The target is a bacterial BrnT family toxin.

Target sequence: MISWSRPCTFAAVHITGFHWDEGNINKSPEKHNVENWECEQIFFNEPLIILDDPKHSLTEKRWAVFGKTEAYRLIIVIFTKRGKLLRVISAIDMNQKERQFYEKNG

Starting minibinder sequence: MEITREEFKELLREYKRLLRRLWPRSPRGERAIRAIKFFERGAESDSAAEAYYLIMQLMMRRFFQ

A model of the two together, with the target as the first chain:
Amino acid sequence: MISWSRPCTFAAVHITGFHWDEGNINKSPEKHNVENWECEQIFFNEPLIILDDPKHSLTEKRWAVFGKTEAYRLIIVIFTKRGKLLRVISAIDMNQKERQFYEKNG
Amino acid sequence: MEITREEFKELLREYKRLLRRLWPRSPRGERAIRAIKFFERGAESDSAAEAYYLIMQLMMRRFFQ
Repeated sequence: MISWSRPCTFAAVHITGFHWDEGNINKSPEKHNVENWECEQIFFNEPLIILDDPKHSLTEKRWAVFGKTEAYRLIIVIFTKRGKLLRVISAIDMNQKERQFYEKNG
Repeated sequence: MEITREEFKELLREYKRLLRRLWPRSPRGERAIRAIKFFERGAESDSAAEAYYLIMQLMMRRFFQ
């Protein structure tokens, strides 16, 4: 029997918060009407569904997280790790198929 | 410095043990345990376990503040 249990390893880093600078702080609010505090909220409200984003991970690993704000707004946040911080790349509302996926698999 | 998926799972078990000692039979402890069980499921994902580990660290800091 061949096991599909190759060791999965990743950096042992203590994440301390979020990285906001001029490059991302206005992007999602202006383009998608998703406030930065809404982006941060979904990281603390289960359920979360996390998928890797291999098409954009050529030089920097990125993930898509499906989640909900405290007001139950359903959004998708694309993020990466920067040192000890998480950096939001973009955030948008879920469309109908994405909401169905989230509710079915959450 | 790296950790394995199994080390992540062991860390989650240690957090559960700690939370049960610190906040037995409390709503705060119950929410934290539920969150850890969610991360235990995420740790099984080959493609996303790292992201679950990163997010778990943020959430645990919130529970201990």

All structures and binding outcomes here come from computation, and none has been measured.

## Mutant 1

Q: What does Met1Gln/Arg61His do to the starting binder?

A: It is predicted to improve binding, and both swaps are carried forward. Gln1 keeps methionine's backbone hydrogen bond with target Ala12. In helix 3, His61 still rests against target Thr16, but hydrogen-bonds to His14 instead of the Thr16 backbone. The shorter side chain may suit this loop, though neither swap is tested alone.

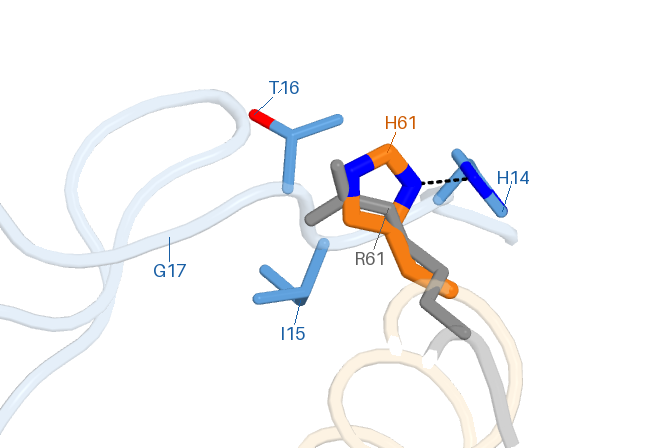
Arg61His near target His14, Ile15 and Thr16, with the old side chain gray, the new one orange and target residues blue. In every panel, a dashed line is a polar contact in that particular model; the description keeps to bonds found in a majority of the models.

## Mutant 2

Q: How does Ala35Leu/Ala48Ile compare with the best design so far?

A: It is a far poorer predicted binder. Ala35 in helix 2 only grazes target Glu46, while Ala48 in helix 3 sits against target Ile50. Branched isoleucine may crowd that spot, but the mutant cannot be placed reliably enough to tell.

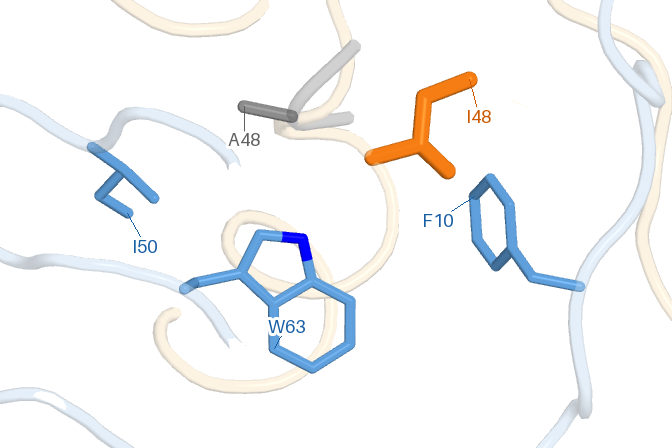
Ala48Ile overlaid on the earlier pose, near target Phe10, Ile50 and Trp63.

## Mutant 3

Q: What follows from Glu2Ser/Ser47Pro?

A: The calculation strongly disfavors it and finds no dependable binding position. Serine may be too short to reproduce Glu2's hydrogen bond to target Thr9 and contact with Phe10. Proline also constrains the backbone where binder Ser47 meets target Asp52. Either could matter.

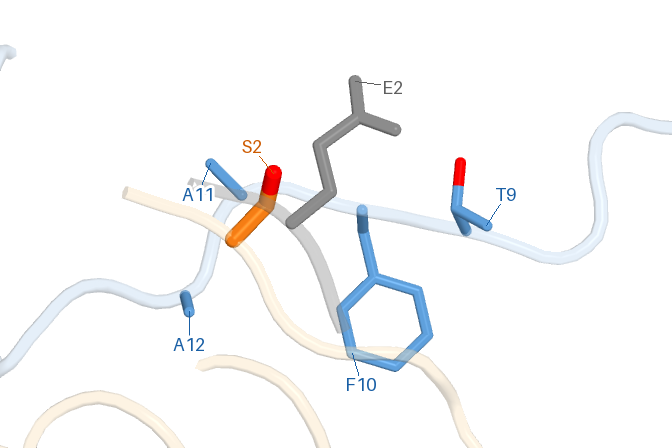
Glu2Ser overlaid on the earlier pose, near target Thr9 and Phe10.

## Mutant 4

Q: How does Ile3Val/Phe38Asn fare?

A: It is predicted to impair binding severely. Ile3 pairs its backbone with target Phe10 and touches Ala12, while Phe38 in helix 2 covers target Glu46 and Leu48. Both swaps remove nonpolar surface, a possible cost, but the new contacts are uncertain.

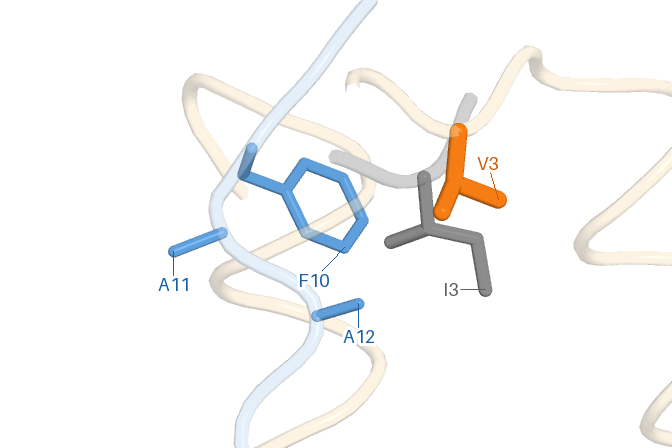
Ile3Val overlaid on the earlier pose, near target Phe10 and Ala12.

## Mutant 5

Q: What about Tyr53Phe/Met59Leu in helix 3?

A: This pair is computed to be highly unfavorable, with no trustworthy placement. Phenylalanine lacks the hydroxyl through which Tyr53 bonds to the backbone of target Val13. That may matter more than replacing Met59, which only brushes target Phe43 and Phe44.

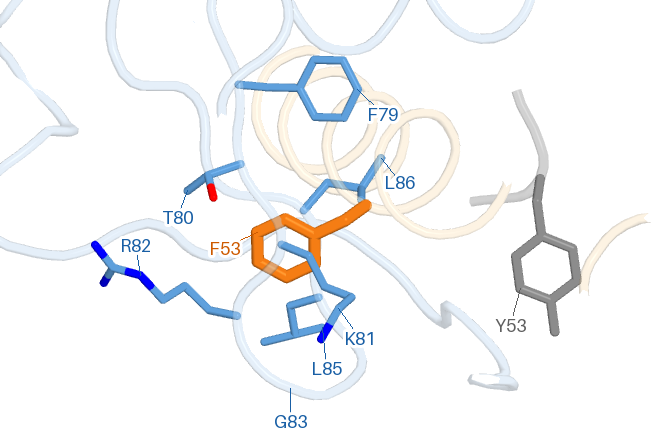
Tyr53Phe overlaid on the earlier pose, with target Phe79, Lys81 and Leu86.

## Mutant 6

Q: What is the effect of Phe8Leu/Ala51Gly?

A: It is predicted to diminish binding. In helix 1, Leu8 loses phenylalanine's contact with target Phe10. In helix 3, Gly51 hardly reaches target Ile50 and Trp63, where alanine nestles. The binder shifts, perhaps for lack of this packing, and its N-terminal loop loses hydrogen bonds to target Thr9, Phe10 and Ala12.

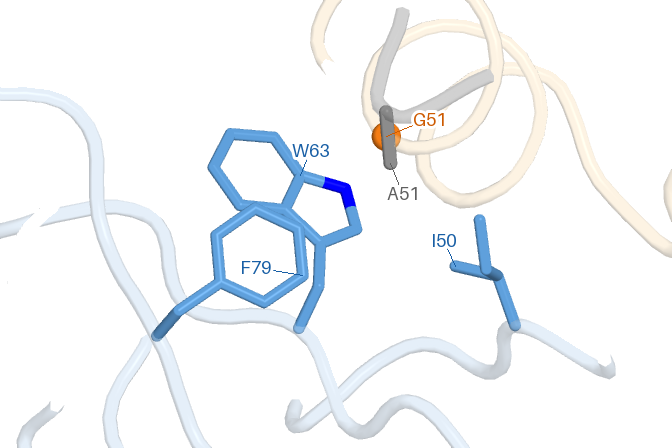
Ala51Gly beside target Ile50, Trp63 and Phe79.

## Mutant 7

Q: Where does Phe38Asn/Ser45Asn lead?

A: The result is a much poorer predicted binder of uncertain orientation. Ser45, in a binder loop, has no lasting target contact. Removing the Phe38 ring from target Glu46 and Leu48 without compensation may be the cost.

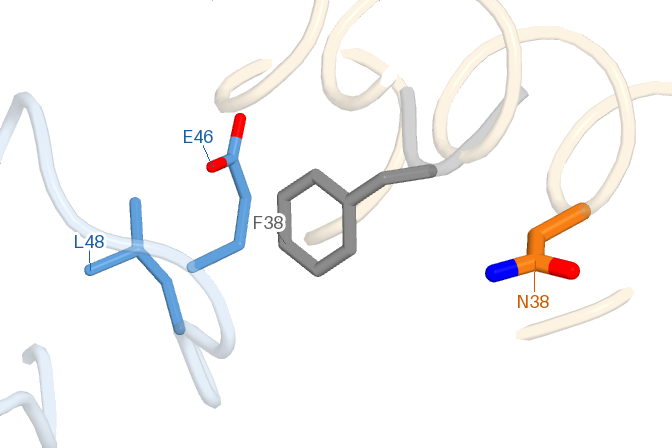
Phe38Asn overlaid on the earlier pose, near target Glu46 and Leu48.

## Mutant 8

Q: How does the binder respond to Arg31Gln/His61Val?

A: The pair is heavily disfavored by the calculation, leaving the complex poorly defined. Arg31 in helix 2 merely skims target Phe44. Valine cannot supply His61's side-chain hydrogen bond to target His14, a plausible but unisolated cause.

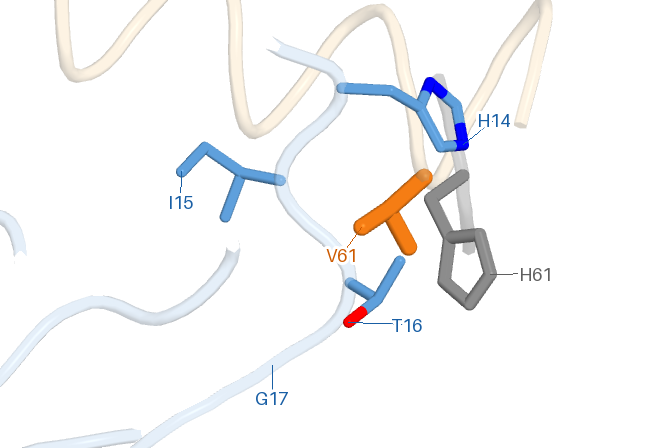
His61Val overlaid on the earlier pose, near target His14 and Thr16.

## Mutant 9

Q: What happens with Arg31Lys/Ala35Leu?

A: It is favored by the calculation and becomes the best design so far. Both helix 2 positions go from marginal contact to clear engagement. Lys31 hydrogen-bonds to target Asn45 and forms a salt bridge with Glu70, while the larger Leu35 reaches target Phe44 and Glu46. Binder Arg34 also gains a salt bridge to target Glu46. Charge pairing and added packing probably both help.

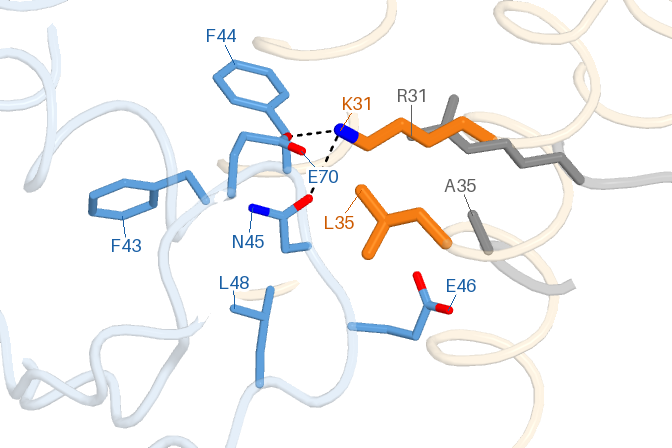
Arg31Lys/Ala35Leu with target Phe44, Asn45, Glu46 and Glu70.

## Mutant 10

Q: How does Glu14Ala/Phe38Asn affect this updated design?

A: It is predicted to diminish binding sharply, and no reliable arrangement emerges. Glu14 in helix 1 makes no consistent target contact, whereas Phe38 lies across target Glu46, Pro47 and Leu48. Ala14 presumably offers nothing to offset the missing ring.

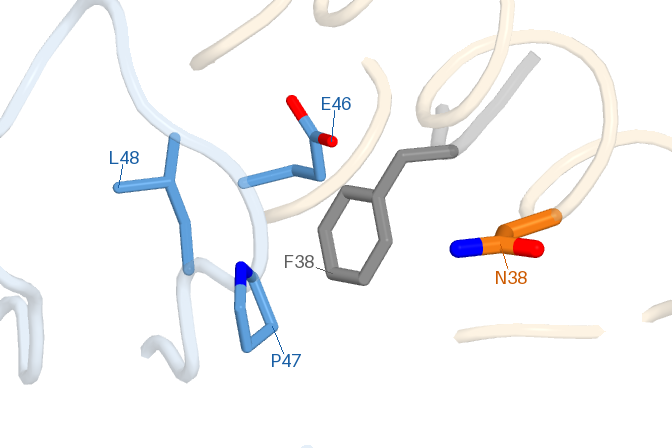
Phe38Asn overlaid on the earlier pose, near target Glu46, Pro47 and Leu48.

## Mutant 11

Q: What does Gly42Phe/Ala48Ile bring?

A: It is computed to be very unfavorable, and its contacts cannot be assigned. Gly42 in helix 2 has no stable target contact to lose. As in mutant 2, enlarging Ala48 may crowd target Ile50.

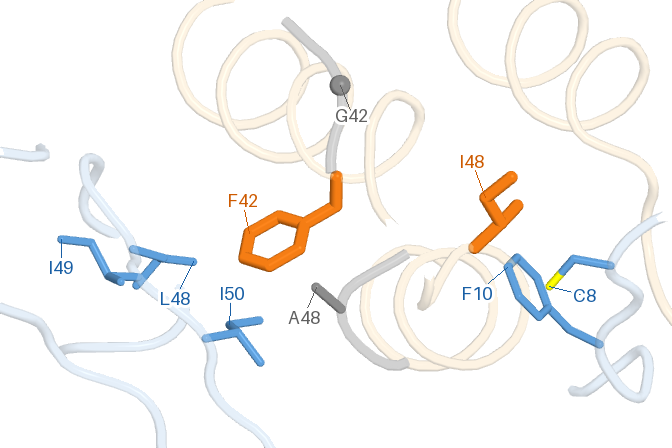
Gly42Phe/Ala48Ile overlaid on the earlier pose, near target Leu48, Ile49 and Ile50.

## Mutant 12

Q: And Ala48Ile/Ala51Gly?

A: This is a far poorer predicted binder, without a convincing fit. Both alanines touch target Ile50, and Ala51 also meets target Trp63. Adding bulk at one position and removing it a turn later probably spoils a closely matched surface.

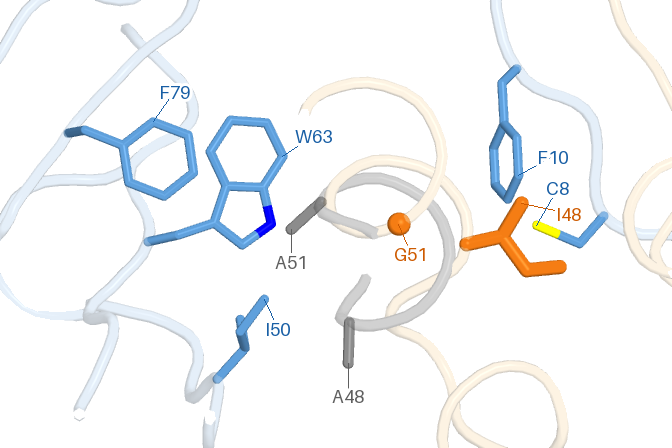
Ala48Ile/Ala51Gly overlaid on the earlier pose, near target Ile50, Trp63 and Phe79.

## Mutant 13

Q: What comes of Arg34Met/Phe38Met?

A: The swaps are predicted to impair binding greatly, and the binder's position becomes doubtful. Neutral methionine cannot keep Arg34's salt bridge to target Glu46, and may cover target Pro47 and Leu48 less well than Phe38 does.

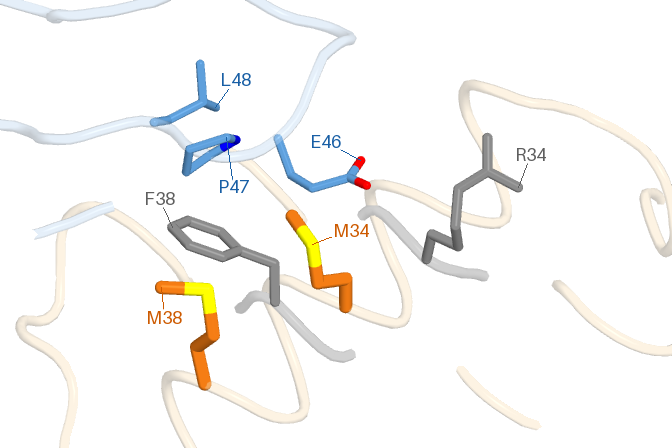
Arg34Met/Phe38Met overlaid on the earlier pose, near target Glu46, Pro47 and Leu48.

## Mutant 14

Q: How does Phe38Asn/Gly42Phe turn out?

A: It is a better predicted binder, and both swaps are kept. Asn38 stays against target Glu46 and Leu48 and adds a hydrogen bond to the Leu48 backbone. Unlike glycine, Phe42 reaches target Ile49 and Asn105. Nearby, binder Arg41 bonds to the backbone of target Asn105, and binder Lys31 pairs with target Glu46.

Each swap appears earlier in strongly disfavored mutants with other partners. Perhaps the new ring replaces the lost packing, letting asparagine's hydrogen bond pay off.

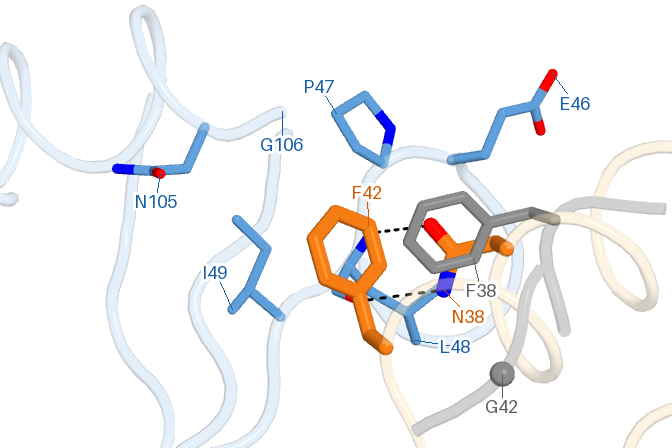
Phe38Asn/Gly42Phe with target Glu46, Leu48, Ile49 and Asn105.

## Mutant 15

Q: What is the outcome of Arg34Lys/Asp46Tyr?

A: The calculation disfavors it strongly and yields no credible complex. Lysine keeps the charge but may not match Arg34's geometry against target Glu46. In helix 3, tyrosine may be too bulky where Asp46 meets target Cys8. The two effects cannot be separated.

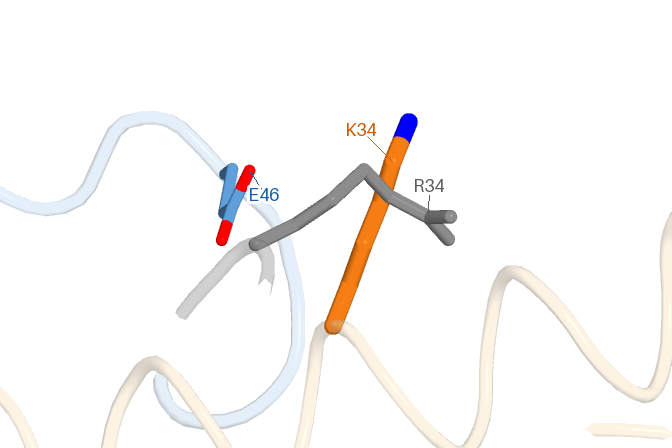
Arg34Lys beside target Glu46.

## Mutant 16

Q: What changes with Lys31Asn/Ala51Trp?

A: The pair is computed to be markedly unfavorable. Asn31 retains the bond to the backbone of target Phe44 but loses lysine's hydrogen bond to Asn45 and salt bridge to Glu46. Trp51 extends beyond target Ile50 and Trp63 to Ile15, Phe79, Lys81 and Leu86, yet binder Ser47 stops hydrogen-bonding to target Trp63. The large ring may displace the start of helix 3 despite touching more surface.

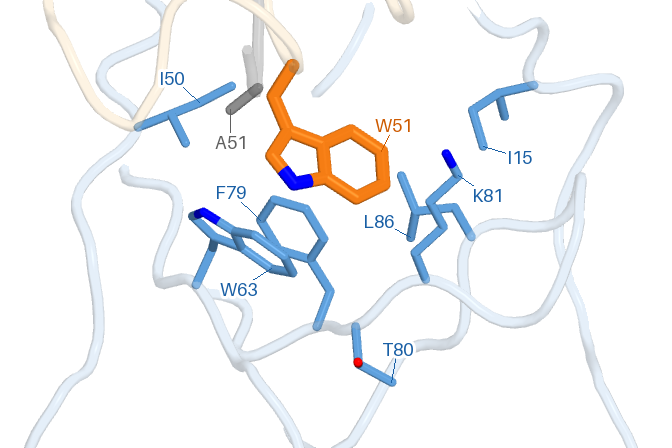
Ala51Trp among target Ile15, Ile50, Trp63, Phe79, Lys81 and Leu86.

## Mutant 17

Q: How does Ala49Met/Gln57Phe perform?

A: It is a poorer predicted binder. In helix 3, Met49 makes less contact with target Phe10 than alanine does. Phe57 leans on target His14 but gives up glutamine's hydrogen bond to it and contact with Ile15. Binder Tyr53 also loses its bond to target Val13, suggesting that this loop prefers polar partners.

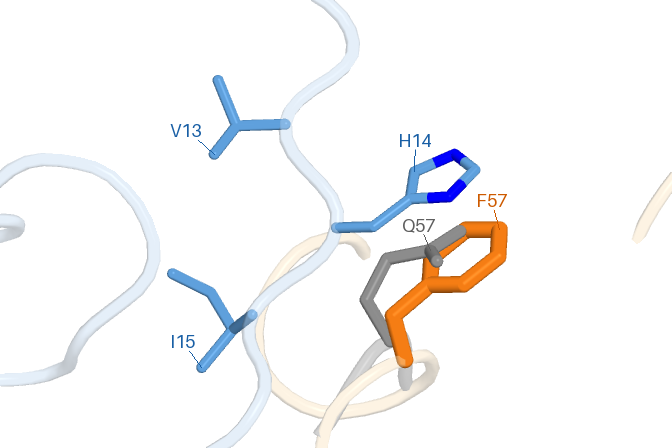
Gln57Phe beside target Val13, His14 and Ile15.

## The final design

Mutant 14 is the best overall and a far better predicted binder than the start. It carries Met1Gln/Arg31Lys/Ala35Leu/Phe38Asn/Gly42Phe/Arg61His.

Final sequence: QEITREEFKELLREYKRLLRRLWPRSPRGEKAIRLIKNFERFAESDSAAEAYYLIMQLMMHRFFQ

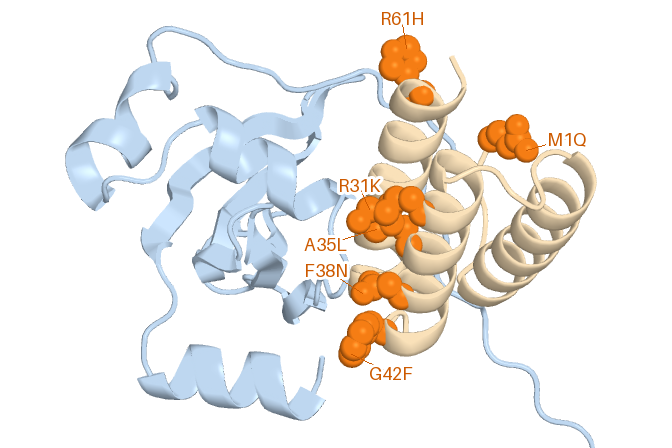
The final complex, with the target pale blue, the binder pale orange and side chains that differ from the start as orange spheres.

## What this target wants

The predictions favor a binder whose helix 3 fits closely against a nonpolar surface. Small Ala48 and Ala51 sit on target Ile50, while the untested Leu54, Ile55 and Leu58 cover target Trp63, Phe43 and Phe44. Along the target loop from Thr9 to Thr16, the predictions favor backbone pairing by binder positions 1 and 3, an aromatic ring at 8, and hydrogen-bonding side chains at 2, 53, 57 and 61.

On helix 2, the favored pattern is positive Lys31 and Arg34 near target Glu46, nonpolar Leu35 on target Phe44, and Asn38 bonding to the backbone of target Leu48 together with Phe42 on target Ile49.

Because the swaps come in pairs, individual lessons remain inferences. The predictions argue against isoleucine at binder position 48, glycine or tryptophan at 51, removing the ring at 38 without adding one at 42, and giving up the interface's hydrogen bonds and salt bridges.